The target is a DUF86 domain-containing protein from Chloroflexota.

Target sequence: MSKKSPADYLRDLLQELDDIATFTSEGKPGFFTDAKTRKAVIRSYEVIGEIAKRLPDNLRNANPQVDWRKLIGFRDFLAHHYEEVILEFIWDAVDDLPALRATITKMLDDLVVGE

Starting nanobody, numbered sequentially along the chain: QLQLVESGGGLVQAGGSLRLSCTASGRALIMGWFRQGPGKEREFVARITKAGIVMYYADSVKGRFTISRDNAKNTLYLQMNSLKSEDTAVYYCAASNPFNAAREEDYDSWGKGTRVTVSS

Structure prediction before any mutation:
Amino acid sequence: MSKKSPADYLRDLLQELDDIATFTSEGKPGFFTDAKTRKAVIRSYEVIGEIAKRLPDNLRNANPQVDWRKLIGFRDFLAHHYEEVILEFIWDAVDDLPALRATITKMLDDLVVGE
Amino acid sequence: QLQLVESGGGLVQAGGSLRLSCTASGRALIMGWFRQGPGKEREFVARITKAGIVMYYADSVKGRFTISRDNAKNTLYLQMNSLKSEDTAVYYCAASNPFNAAREEDYDSWGKGTRVTVSS
Repeated sequence: MSKKSPADYLRDLLQELDDIATFTSEGKPGFFTDAKTRKAVIRSYEVIGEIAKRLPDNLRNANPQVDWRKLIGFRDFLAHHYEEVILEFIWDAVDDLPALRATITKMLDDLVVGE
Repeated sequence: QLQLVESGGGLVQAGGSLRLSCTASGRALIMGWFRQGPGKEREFVARITKAGIVMYYADSVKGRFTISRDNAKNTLYLQMNSLKSEDTAVYYCAASNPFNAAREEDYDSWGKGTRVTVSS
């Protein structure tokens, strides 16, 4: 199977961010009370971590404003905390996603427009 | 809006390290550090998003300073390494609830500052 380009991975990452935005559209109270929503959001973070791991090192290193280690290890980080603490940290990450989305969009634009 | 209290400032030798702390009365989407050196305008140092997924640094401190936050303790940190005399300043903790807090005017909560003096 052929490898995806870095731009393809960034587009996939943006799709996962858009999916999380959809899943959390009812806000924090809905997130805390709906287990299906929480599982969907956690799954999207797992996919985001796998995408971040597959990005070329030079692309991640050129964008140190993103904590790539946190993204890559998000699932393992969450597994080491109590259930209630996990929900608060997951929601804190949702609040970061507009800033992450803006950064990923810039990275994609830089790749497509060329250097 | 939020009460912010800085600590950890002091006198340090050039090349040394210091860690600043800022305790907040609540959580904000963006927290950051600004500084004002003698005779200079206040300038941006670093900012971090709520979960710490995105961080920004001024070019003058990249690679030397690390911003972090501990939301369980409502505390923001600035680890300052390889300090230079030009890092001498009063350091201010700041917070913003608008998600796009790129400029000083976007921050609506400020601490009183903590003084850092770097001796040669």

Every structure and binding outcome here is a computed prediction, not a measurement.

## Design 1: positions 54 and 100

With the binder edits V54->I + N100->D, predicted affinity is higher than at the start. V54 rests against target A99 and L100, and the longer isoleucine also reaches Q65 and V66. Binder position 100 makes no lasting contact before or after. Fuller packing is the likely explanation, although neither edit is tested alone. Both carry forward in the incumbent, the best design so far.

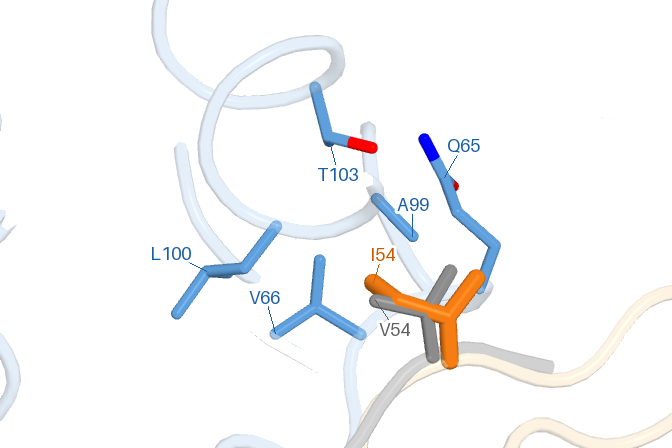
V54->I beside target Q65, V66, A99 and L100, with the old side chain gray, the new one orange and target residues blue. In every panel, a dashed line is a polar contact in that particular model; the text goes by what most predictions agree on, which may be fewer bonds.

## Design 2: positions 51 and 97

A51->L + N97->T is expected to be a weaker binder than the incumbent. Leucine keeps alanine's contacts with target D92, A93 and D96 and adds K70 and F74, while binder position 97 stays unengaged. However, binder I53 loses target A93, and binder N71 loses its hydrogen bond to target D92. The extra bulk may displace neighbouring contacts. Neither edit is kept.

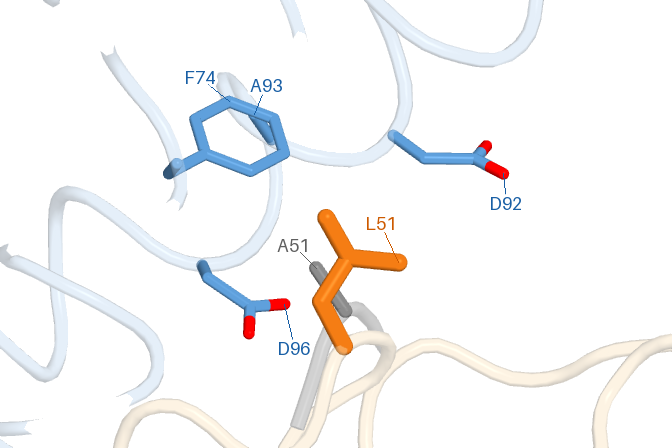
A51->L with target F74, D92, A93 and D96.

## Design 3: position 50

After K50->Y, the modelled interface deteriorates. Lysine forms salt bridges with target D92 and D95. Tyrosine still touches D92 and keeps the backbone hydrogen bond to D96, but has no charge to offer these acids, which probably explains the loss. Binder R27 also switches its salt bridge from target D92 to D95. Lysine stays.

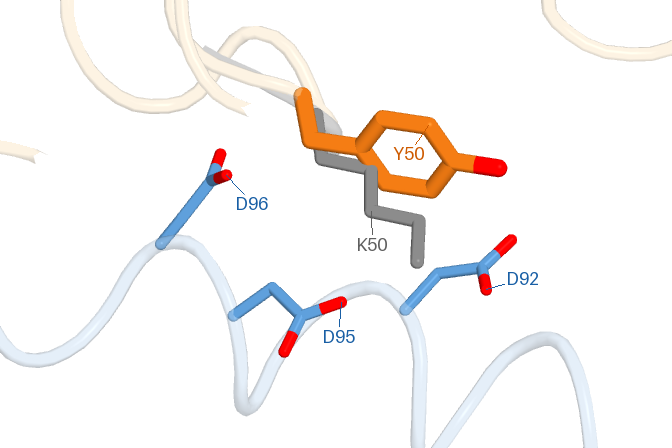
K50->Y with target D92, D95 and D96.

## Design 4: positions 54 and 55

I54->Y + M55->Y is far less likely to bind, by the model. In the incumbent, I54 lies against target Q65, V66, A99 and L100, while binder M55 pairs backbones with target Q65 and touches D67. The variant cannot be placed reliably, so its contacts are unknown. Adjacent aromatic rings may be too bulky here, and both edits are dropped.

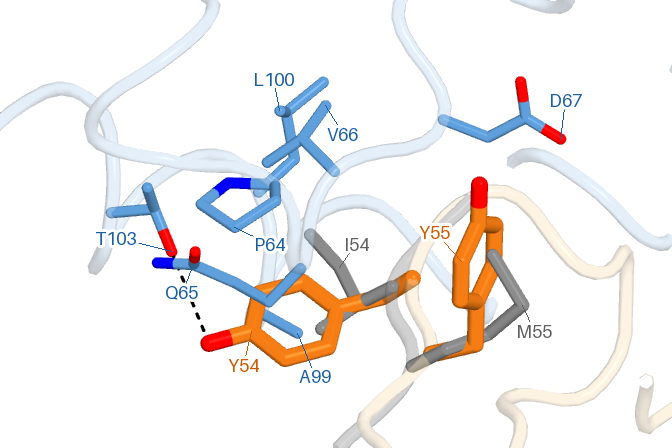
I54->Y + M55->Y with target Q65, V66, D67, A99 and L100.

## Design 5: positions 29 and 52

For L29->P + G52->N, predicted affinity is much lower. Beforehand, binder L29 touches target D95, and the backbone of binder G52 hydrogen-bonds to target D96. Afterwards, no dependable binding arrangement emerges. Adding proline and removing glycine both restrict backbone shape, so either could be responsible. The incumbent stands.

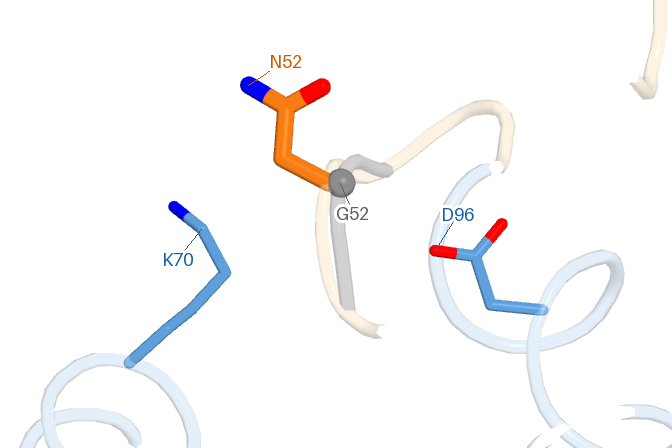
G52->N with target K70 and D96.

## Design 6: position 53

I53->P makes the modelled interface deteriorate sharply. Isoleucine nestles among target L71, F74, A93, D96 and L100, whereas proline touches only D96 of these. Backbone pairing with target D67 survives, but the backbone hydrogen bond to D96 disappears, consistent with proline's lack of an amide hydrogen. Binder G52 loses its bond to D96 too. Both pocket filling and backbone geometry appear to matter, and proline is rejected.

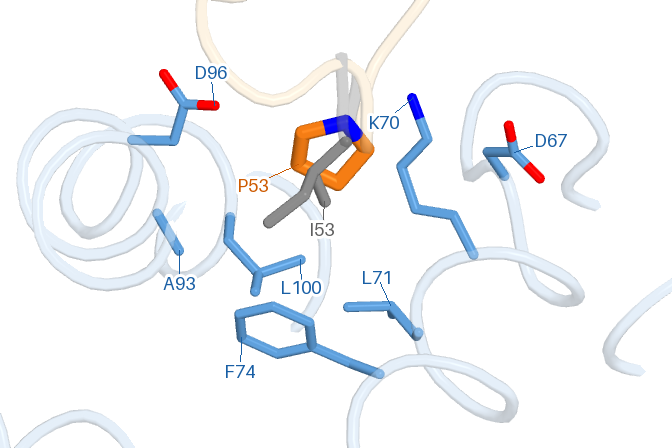
I53->P with target D67, L71, F74, A93, D96 and L100.

## Design 7: position 99

F99->G leaves predicted affinity about the same. The binder's phenylalanine leans on target P98 and A99, and glycine makes no persistent contact. Since removing the whole ring changes so little, this patch probably contributes little. With no gain, the incumbent keeps F99.

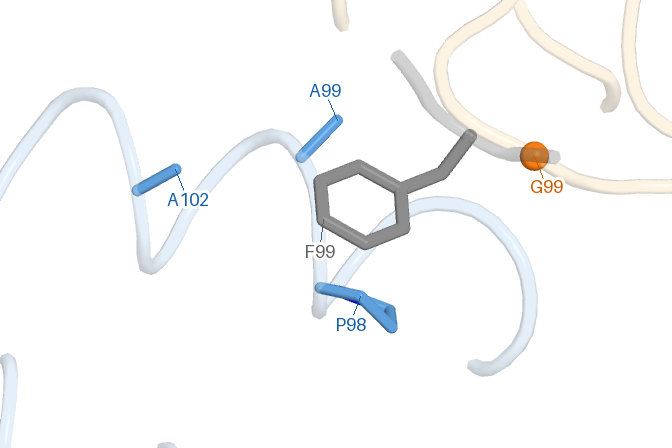
F99->G with target P98, A99 and A102.

## Design 8: positions 52 and 53

G52->A + I53->L is about as likely to bind as the incumbent, by the model. Both positions keep their backbone hydrogen bonds to target D96. Leucine gives up target L71 and L100, picks up K70, and retains F74 and A93. These conservative edits seem to rearrange the packing without improving it, and neither carries forward.

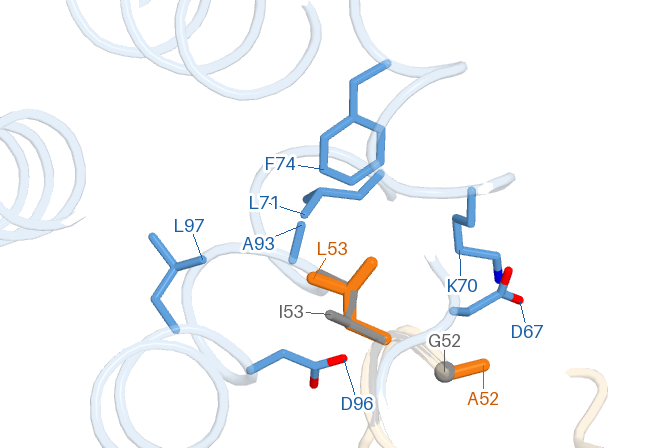
G52->A + I53->L with target K70, L71, F74, A93 and D96.

## Design 9: positions 50 and 52

K50->R + G52->N is expected to be a weaker binder. Arginine preserves the salt bridge to target D92 but loses D95, which binder R27 picks up. Asparagine keeps glycine's backbone bond to target D96. Positive charge alone may be insufficient at position 50, or asparagine may strain the loop, and this pair cannot separate the two. Both are discarded.

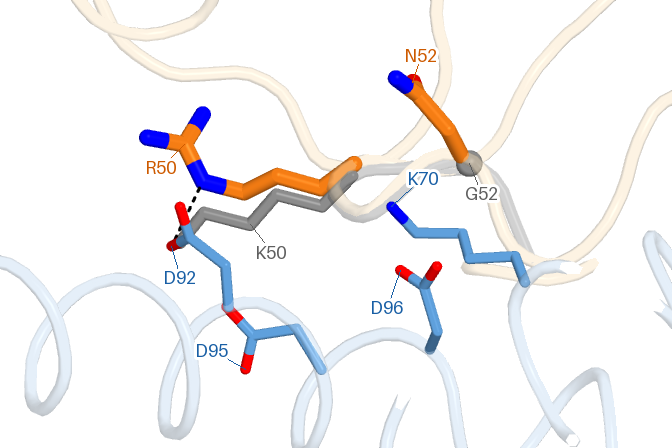
K50->R + G52->N with target K70, D92, D95 and D96.

## Design 10: position 55

With M55->S, the modelled interface improves. Serine retains the backbone pairing with target Q65 and sheds methionine's contact with D67. No new contact explains the gain, though a small polar side chain may sit more comfortably beside that aspartate. S55 joins I54 and D100 in the new incumbent.

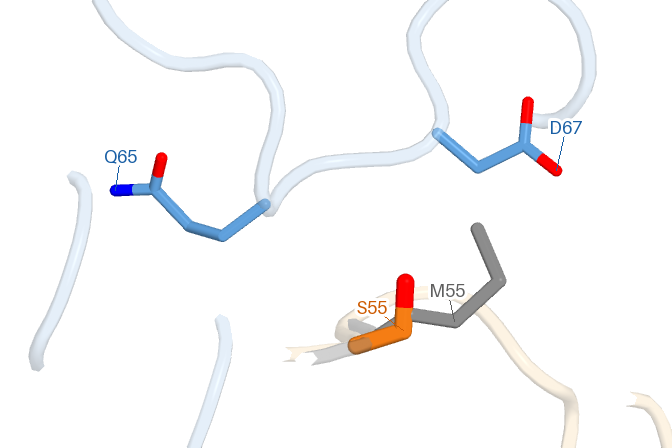
M55->S with target Q65 and D67.

## Design 11: position 50

When K50->Y is tried alongside S55, predicted affinity is far lower. Again the salt bridges to target D92 and D95 vanish while the backbone bond to D96 persists. Binder R27 gains target D95 but loses E88, and binder N71 no longer bonds to target D92. The repeat supports a role for lysine's charge, and the edit is dropped.

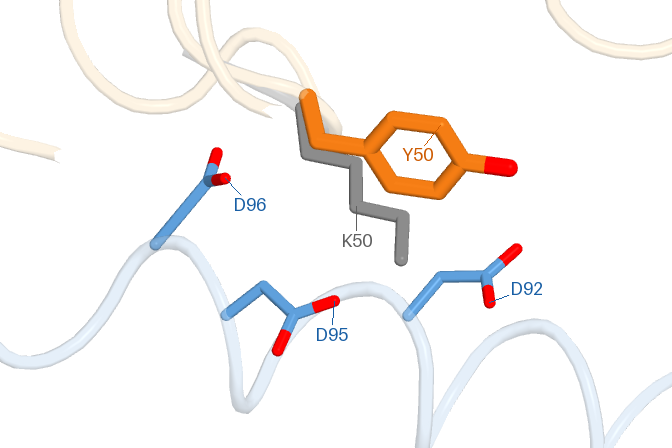
K50->Y beside target D92, D95 and D96.

## Design 12: positions 29 and 53

L29->V + I53->L leaves predicted affinity essentially unchanged. Valine touches target D95 just as leucine does. At binder position 53, leucine trades target A93 and L100 for K70 and F74 with its backbone bonds intact. Binder K50 loses its salt bridge to target D92, suggesting that this particular bridge is dispensable. The incumbent remains.

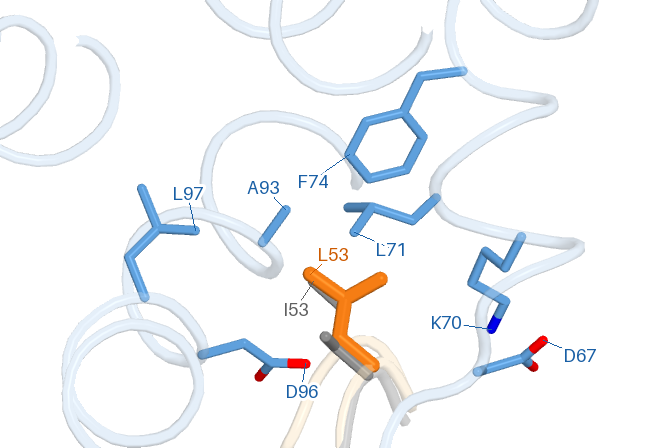
I53->L with target K70, L71, F74, A93 and D96.

## Design 13: positions 53 and 99

I53->F + F99->Y is expected to be a stronger binder. F53 keeps the backbone bonds and the packing against target L71, A93, D96 and L100, and extends to Y45, K70 and F74. Binder Y99 touches target P98 and A99 as its predecessor does, and binder I54 gains target T103. A better-filled pocket is the plausible cause, although the edits are not separated. Both enter the incumbent.

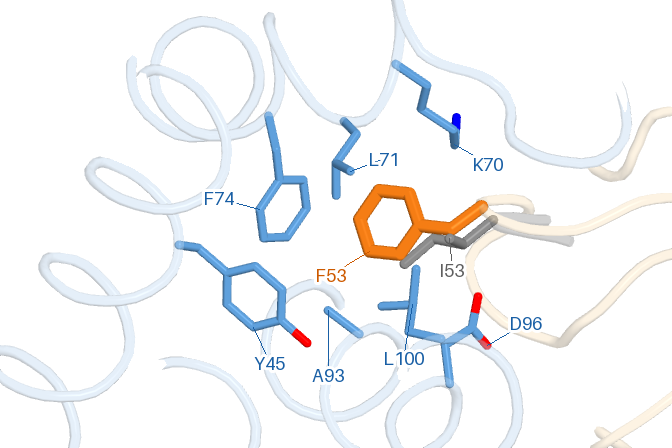
I53->F with target Y45, K70, L71, F74, A93, D96 and L100.

## Design 14: positions 51 and 53

Under A51->L + F53->I, the modelled interface deteriorates greatly. Returning to isoleucine forfeits target Y45, K70, F74 and A93. Binder L51 reaches target F89 and K70, but the links from binder R27 to target E88 and binder N71 to target D92 break. An emptier pocket may compound the crowding suspected in design 2. Neither edit is adopted.

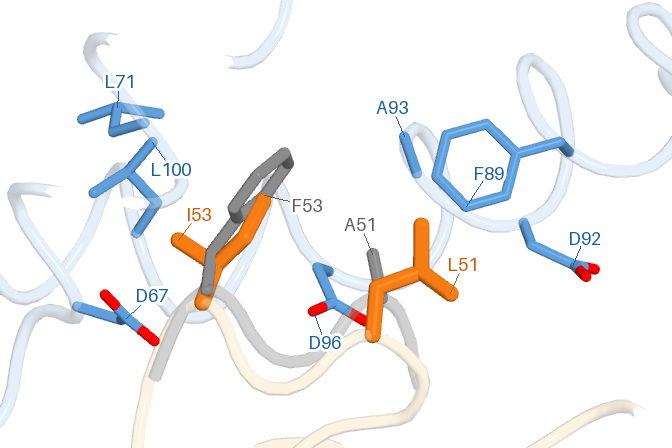
A51->L + F53->I with target L71, F89, D92, A93, D96 and L100.

## Design 15: positions 51 and 54

By the model, A51->H + I54->K is much less likely to bind. Binder A51 fits against target D92, A93 and D96, and binder I54 against target V66, A99, L100 and T103. The variant has no trustworthy placement to compare. Histidine may crowd the first site, and lysine may bring charge into the largely nonpolar second. The incumbent holds.

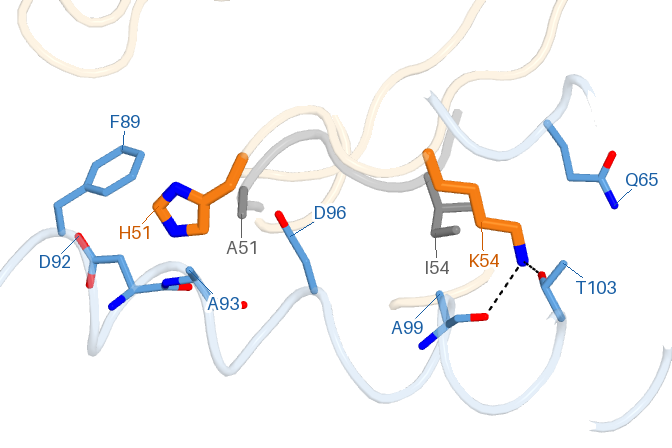
A51->H + I54->K with target D92, A93, D96, A99 and T103.

## Design 16: positions 51 and 53

A51->K + F53->S is expected to be a far weaker binder. The model settles on no reliable complex, so any explanation is tentative. Serine is probably too small and polar to replace the ring among target Y45, L71, F74 and L100. Lysine may not fit alanine's space, despite the nearby target acids D92 and D96. Both edits are set aside.

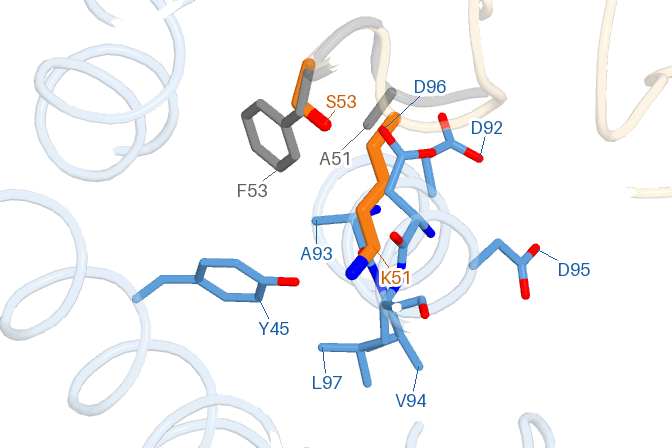
A51->K + F53->S, laid onto the incumbent's pose, with target Y45, D92, A93 and D96.

## Design 17: position 52

With G52->H, predicted affinity is lower. Histidine touches target K70, but glycine's backbone hydrogen bond to target D96 is gone. The new contact apparently cannot repay that loss, suggesting that a small residue suits this part of the loop. Glycine stays.

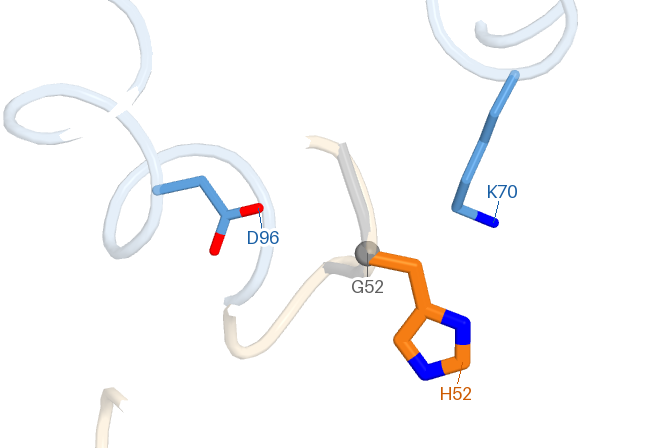
G52->H with target K70 and D96.

## Design 18: positions 54 and 56

After I54->Q + Y56->N, the modelled interface deteriorates. Glutamine hydrogen-bonds to target T103 and the A99 backbone, but neither it nor binder F53 now touches target L100. Asparagine only grazes target Q65, where tyrosine makes steady contact. The added hydrogen bonds seem not to offset the lost packing, and neither edit is kept.

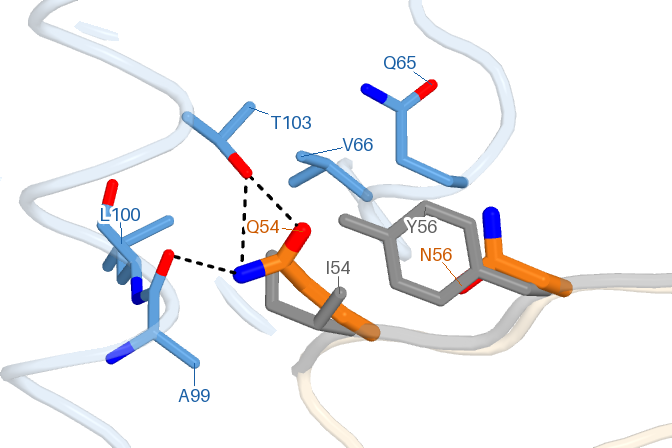
I54->Q + Y56->N with target Q65, V66, A99, L100 and T103.

## What this target wants

Design 13 is the best overall, carrying V54->I + N100->D + M55->S + I53->F + F99->Y. Its predicted affinity is far higher than the starting nanobody's, and its interface is modelled with confidence.

Final sequence: QLQLVESGGGLVQAGGSLRLSCTASGRALIMGWFRQGPGKEREFVARITKAGFISYYADSVKGRFTISRDNAKNTLYLQMNSLKSEDTAVYYCAASNPYDAAREEDYDSWGKGTRVTVSS

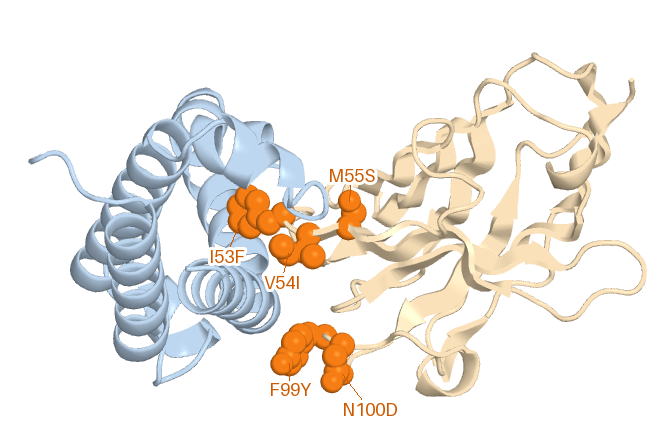
The final complex, with the target pale blue, the binder pale orange and side chains that differ from the start as orange spheres.

The predictions favor an interface carried by binder positions 50 to 56. The backbone from 50 to 53 hydrogen-bonds to target D96, while 53 and 55 pair with the backbones of target D67 and Q65. Position 53 needs a sizeable hydrophobic side chain, with phenylalanine in the best design, and isoleucine suits 54. Lysine is favored at 50, facing target D92 and D95, with binder R27 engaging the same acidic stretch. Small residues do best between them and beyond: alanine at 51, glycine or perhaps alanine at 52, and serine at 55. Binder position 99 appears permissive.

The predictions argue against proline at 53, tyrosine at 50 and histidine at 52. Less directly, because the evidence comes from paired edits, they also discourage bulk at 51, serine at 53, and polar, charged or aromatic replacements at 54.